The target is NinB, a bacterial protein.

Target sequence: MSFDKKVFILRERRNLDYLLQVIAANWERQVQGGHPLAVTLAEETRNLEQNRLLWALLDEVSEQVDWYGQHLSREEWKDVFTAALKRQKVVPGIDGGFVVCGQRTSTMSKRVFSELVELIYAFGADPAHPVKFSEVVNFVHPEGRCA

Starting binder sequence: GEELRPLSPEARERISRAFLELGREYVPDPPRAAKFGLVFQIAFPYARTRRERLEIVRDYAALIREMAARRGPTEGTRRSLEALEELEREVRRA

In silico complex, binder last:
């Protein structure tokens, strides 16, 4: 008996009440069937718009920044920025070198994702390595909603 | 609260070149060699507190000392450690 992955975003009390109803309705049956439910609590992850923005920014950095003669791919820049944001250590490698440990963005919370974007903007605003970002507009124009 | 100074252009240049040179001593791949210093040059200015800045400096110094212990000290390891020691003094004064 399978139980499909479900994601609940808890913004209001009624969202919590619904989640508790789903858990209460299913948990015992799943245990009895040998397939207990696993529950993961985490901050809401980034959406498609945020992900598209991130990779557009990383493309701009990759295309425009020459780091002391070195050209890095957008994936390499992603590793650098995420390592810097999380204060990930550069560690010794097995071969006697060192490894930069980046982070996957697919599981990153919206809050951490926003911090990453801000870090990239700050980096590109530095006159030592200026970057022109064409995607700034996506954050200043919410989808037709006015406060 | 604690006031954090921007990394001066001169300190940025000194550390960036020292770390790039050091990375090239330890790995054959230029992009991998560059990442070592890049992570520092982004992490250090982003740090919110003096404690965080000191932790970053100490982590990098410890890594460089381990590299020197494994392969012997070089001009690159010496120059890089000197740059970090100077930066640590600046962080403690501010």

All structures and binding effects described here are computed, and none has been measured.

## Mutant 1

The binder replacements G23S, Y26H and L63F give a much poorer predicted binder than the parent, here the starting design. His26 lacks the contact that Tyr26 makes with target Phe98, and Ser23 only grazes target Tyr68. On the third helix, Phe63 leaves target Val90 and Pro92 for Phe98. Weaker coverage of this nonpolar strand surface may contribute, and the parent is retained.

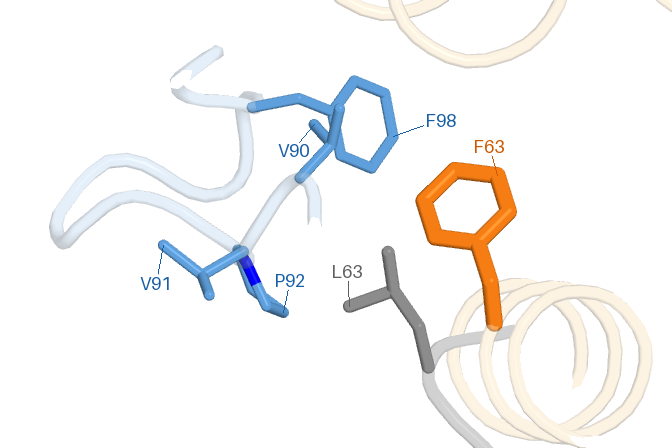
L63F beside target Val90, Pro92 and Phe98, with the old side chain gray, the new one orange and target residues blue. The close-ups each come from a single predicted structure, whose polar contacts are dashed; the text counts only contacts that most of the models share.

## Mutant 2

Combining K35E, L38M and L63I yields a much poorer predicted binder. Lys35, on the second helix, lies against target Glu76, Val80 and Val100 and forms a salt bridge with Asp79. Glu35 keeps only Val100 and brings negative charge near Glu76, a plausible source of repulsion. Met38 exchanges target Trp77 and Val80 for Leu72, while Ile63 exchanges Pro92 for Phe98.

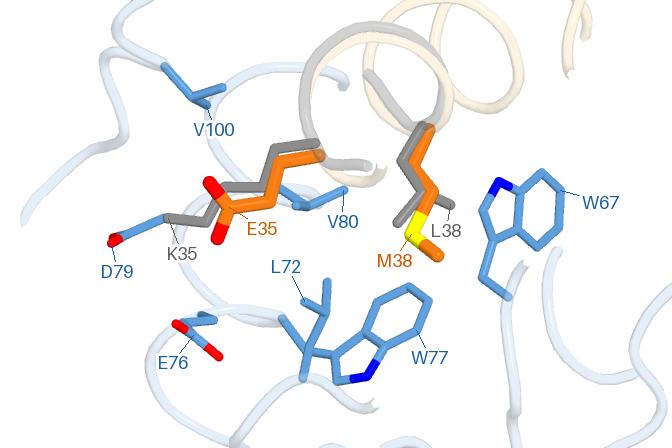
L38M and K35E near target Trp67, Glu76, Trp77, Asp79 and Val80.

## Mutant 3

With E13Q, R32I and F36L, the design is a much poorer predicted binder. Gln13 loses the hydrogen bond from the first helix to target Tyr68. Ile32 touches target Phe98 but cannot reproduce the arginine's hydrogen bond to its backbone, and Leu36 retains Val90 without Phe98. The cost cannot be apportioned among these losses.

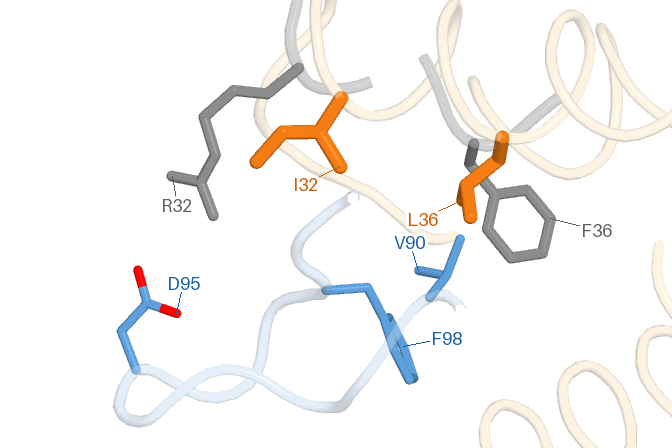
F36L and R32I with target Val90, Asp95 and Phe98.

## Mutant 4

R48Q, D59F and Y60R produce a much poorer predicted binder, with no reliable placement on the target. In the parent, Arg48 has no stable target contact, while Asp59 and Tyr60 merely brush target Lys89 and Val90. Such marginal contacts do not explain the result, although the binder's own fold could be disturbed.

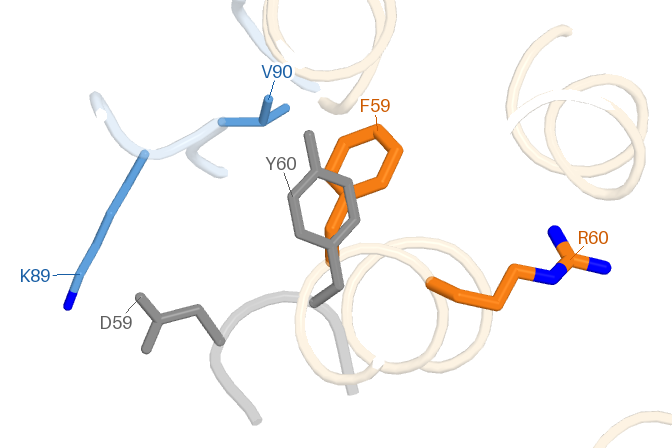
Y60R and D59F laid onto the parent's pose, near target Lys89 and Val90.

## Mutant 5

The mutant carrying S16E, A43Y and L63Y is a poorer predicted binder. Glu16 forms a hydrogen bond with target Tyr68, Tyr43 forms one with the Arg87 backbone, and Tyr63 preserves contact with Val90 and Pro92. However, binder Glu13 releases Tyr68 and binder Val39 releases Ala83, suggesting that the larger side chains gain contacts by displacing others.

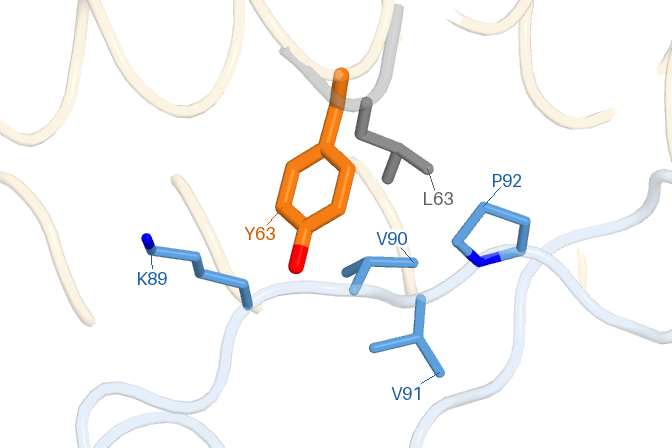
L63Y alongside target Lys89, Val90 and Pro92.

## Mutant 6

A much poorer predicted binder results from K35D and L63E. Like glutamate before it, Asp35 retains only target Val100, which suggests that acids fit badly beside Glu76 and Asp79. Glu63 gives up the nonpolar Val90 and Pro92 for a salt bridge with target Lys89.

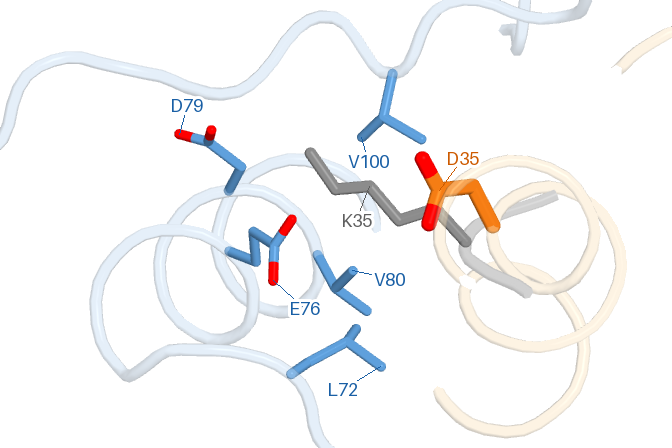
K35D among target Glu76, Asp79, Val80 and Val100.

## Mutant 7

G23F, D59T and R71H together make a much poorer predicted binder. Phe23 reaches target Phe98 and Thr59 forms a hydrogen bond with Lys89, while His71 has little of the arginine's contact with Gly96. Binder Tyr26 and Val27 both lose Phe98, so the new ring may compete with its neighbors.

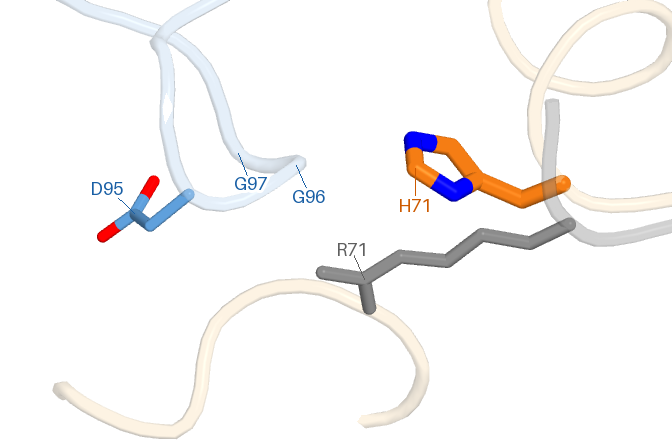
R71H next to target Asp95, Gly96 and Gly97.

## Mutant 8

Pairing F36L with Y60N gives a poorer predicted binder. Leu36 still meets target Val90 and Phe98, and Asn60 loses only a faint contact with Val90. The contacts offer little explanation, though both replacements remove aromatic bulk that may support this part of the interface.

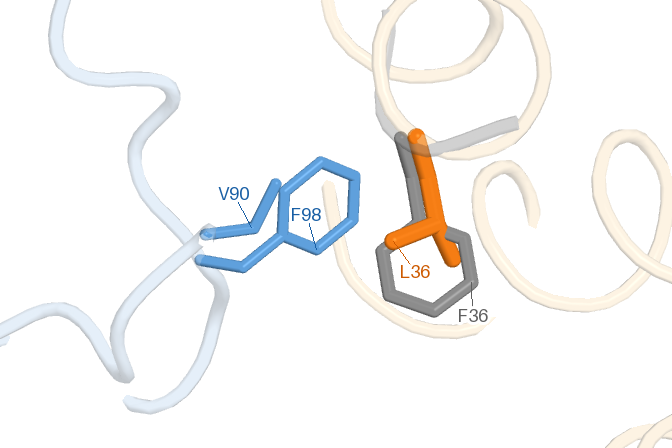
F36L with target Val90 and Phe98.

## Mutant 9

V27D, K35M and L63I give a better predicted binder, which becomes the parent. Met35 keeps the lysine's contacts with target Glu76, Val80 and Val100 without the Asp79 salt bridge, implying that a long nonpolar chain can suffice. Ile63 adds Phe98 to Val90 and Pro92, although its presence in mutant 2 shows that it guarantees no gain. In the loop, Asp27 keeps target Gly97 but loses Phe98, while binder Tyr26 gains a backbone hydrogen bond with Gly97.

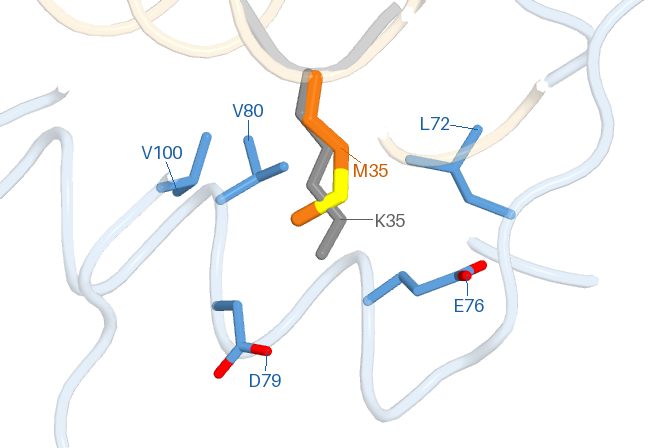
K35M among target Glu76, Asp79, Val80 and Val100.

## Mutant 10

Adding P30I and I63M makes the new parent a poorer predicted binder. Ile30 rests more fully against target Gln70, but Met63 holds only Val90, losing Pro92 and Phe98. The backbone hydrogen bond from binder Tyr26 also disappears. A flexible methionine may fit this surface less closely than the branched isoleucine.

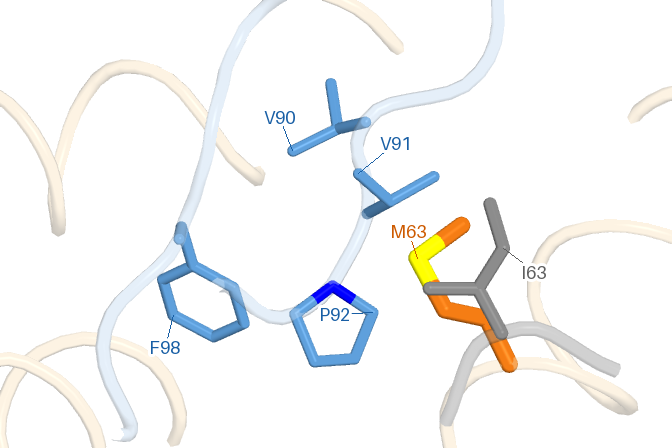
I63M beside target Val90, Pro92 and Phe98.

## Mutant 11

The Q41F and I42Y mutant is a much poorer predicted binder. Phe41 keeps the existing contact with target Trp67. Ile42 sits among target Phe81, Ala84, Leu119 and Phe123, whereas Tyr42 retains only Phe123 and forms a hydrogen bond with His129. Tyrosine is probably too large and polar for this hydrophobic pocket.

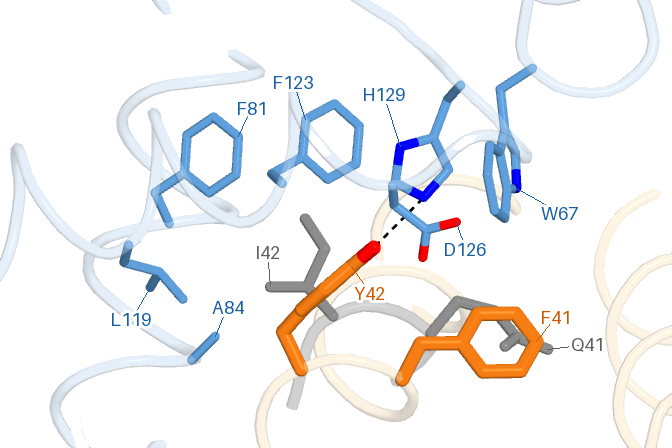
I42Y and Q41F with target Trp67, Phe81, Leu119, Phe123 and His129.

## Mutant 12

E13R and R32Q lead to a poorer predicted binder. Arg13 scarcely reaches target Tyr68 and loses the glutamate's hydrogen bond. Position 32 has no stable target contact in this parent and gains only marginal ones as glutamine, so the loss at Tyr68 is the likelier cause.

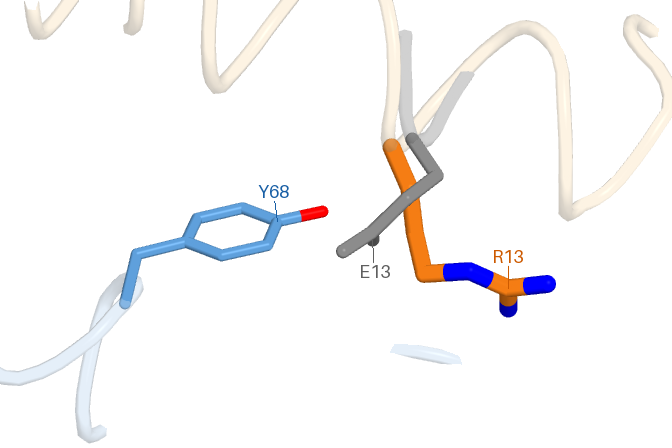
E13R beside target Tyr68.

## Mutant 13

With D27A and P30F, the result is a poorer predicted binder. Ala27 loses target Gly97, and binder Leu22 and Ile63 leave Phe98. Phe30 settles against target Gln70, but, as in mutant 10, this comes without overall benefit. Proline may help to set the start of the second helix.

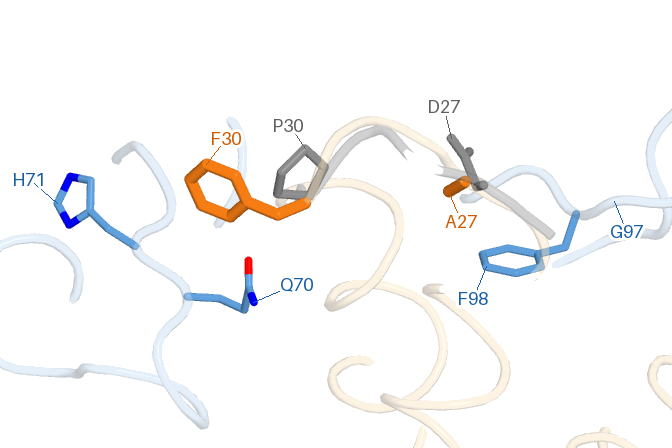
D27A and P30F near target Gln70, Gly97 and Phe98.

## Mutant 14

M35I, V39G and E52R yield a much poorer predicted binder whose position on the target is uncertain. Glycine removes the side chain that contacts target Val80, Ala83, Ala84, Val90 and Val100, and it tends to destabilize helices. The shorter Ile35, or Arg52 near the positive target Arg87, could also contribute.

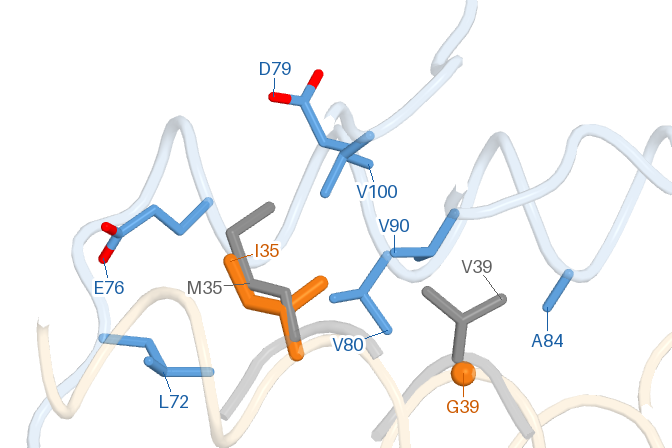
M35I and V39G with target Glu76, Val80, Ala84, Val90 and Val100.

## Mutant 15

E25D with E52N is a better predicted binder and becomes the parent. Neither new side chain contacts the target steadily, and Glu52 had only grazed Arg87. Elsewhere, binder Val39 and Ala43 gain target Lys89, while binder Glu55 loses its salt bridge with Arg87. The effect appears indirect, and the contacts do not establish its cause.

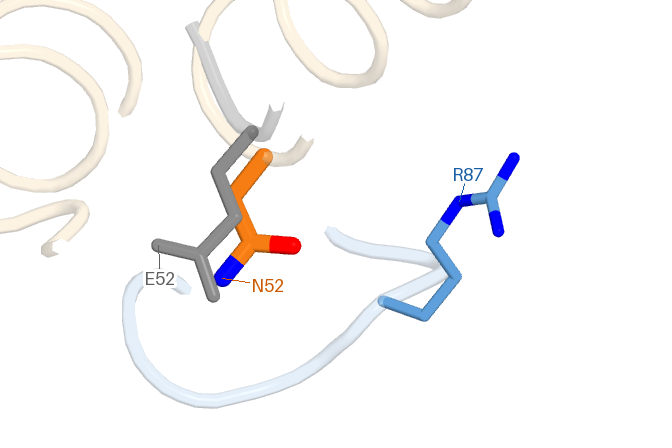
E52N near target Arg87.

## Mutant 16

Introducing M35P, D59Q and M67Y gives a much poorer predicted binder, for which no dependable complex emerges. Proline removes the methionine's reach to target Val80 and Val100 and probably distorts the second helix. The other replacements affect the parent's salt bridge from Asp59 to target Arg87 and the contacts of Met67 with target Pro92, Gly97 and Phe98.

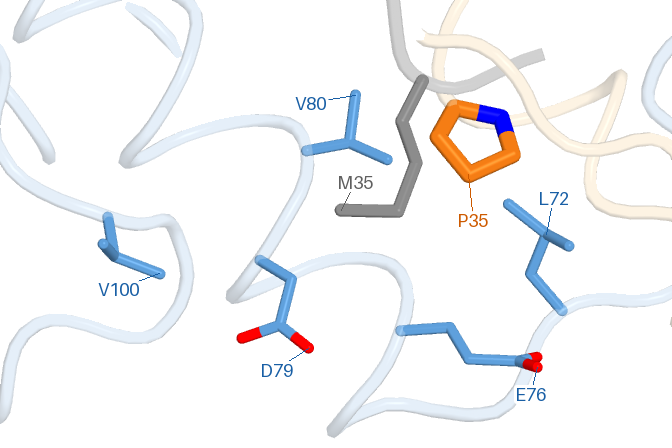
M35P among target Glu76, Asp79, Val80 and Val100.

## Mutant 17

L38I, E55R and R71G make a better predicted binder, and all are kept. Ile38 preserves target Trp67, Trp77 and Val80 and adds Leu72, while binder Pro31 gains Leu72 and binder Ile42 gains Val80. This fuller hydrophobic fit may outweigh placing Arg55 near the positive target Arg87 and Lys89, and losing the backbone hydrogen bond from binder Tyr26. Position 71 remains peripheral.

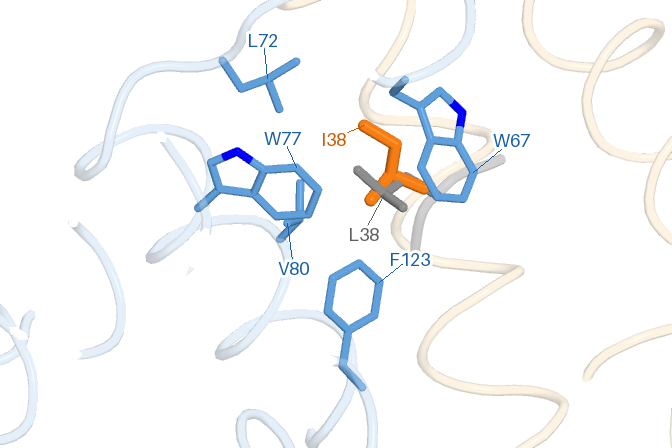
L38I among target Trp67, Leu72, Trp77 and Val80.

## What the predictions favor

Mutant 17 is the best design overall and a much better predicted binder than the start, with a confidently modelled interface. It carries E25D, V27D, K35M, L38I, E52N, E55R, L63I and R71G, none tested alone.

Final binder sequence: GEELRPLSPEARERISRAFLELGRDYDPDPPRAAMFGIVFQIAFPYARTRRNRLRIVRDYAAIIREMAARGGPTEGTRRSLEALEELEREVRRA

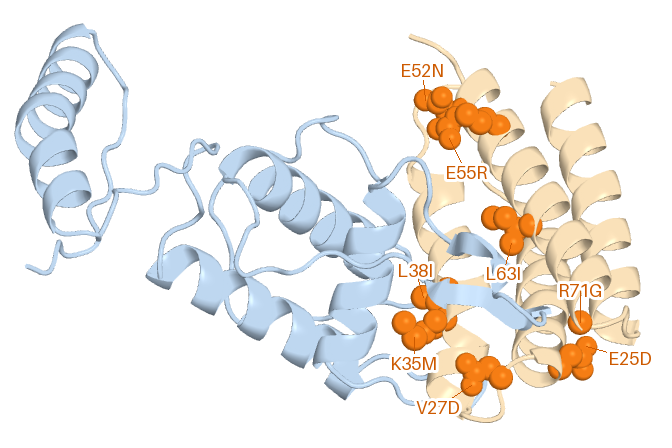
The final complex, with the target pale blue, the binder pale orange and side chains that differ from the start as orange spheres.

The predictions favor a largely nonpolar second helix at the center of the interface. Position 35 suits a long, uncharged methionine across target Val80 and Val100, and position 36 a phenylalanine against Val90 and Phe98. Branched aliphatic residues at 38, 39 and 42 cover the surface from target Trp67 and Trp77 to Leu119 and Phe123.

On the flanks, the favored designs keep binder Glu13 hydrogen-bonded to target Tyr68 and binder Arg12 paired with Asp126. Binder Ile63 and Met67 supply nonpolar cover for the target's strand surface around Val90, Pro92 and Phe98.

The combined replacements argue against acids or proline at binder position 35, glycine at 39, tyrosine at 42, and aromatic or acidic residues at 63. They also disfavor giving up Glu13, Pro30 or Phe36. New hydrogen bonds and salt bridges often accompany poorer predicted binding, so the predictions favor preserving the hydrophobic fit over adding polar contacts at its expense.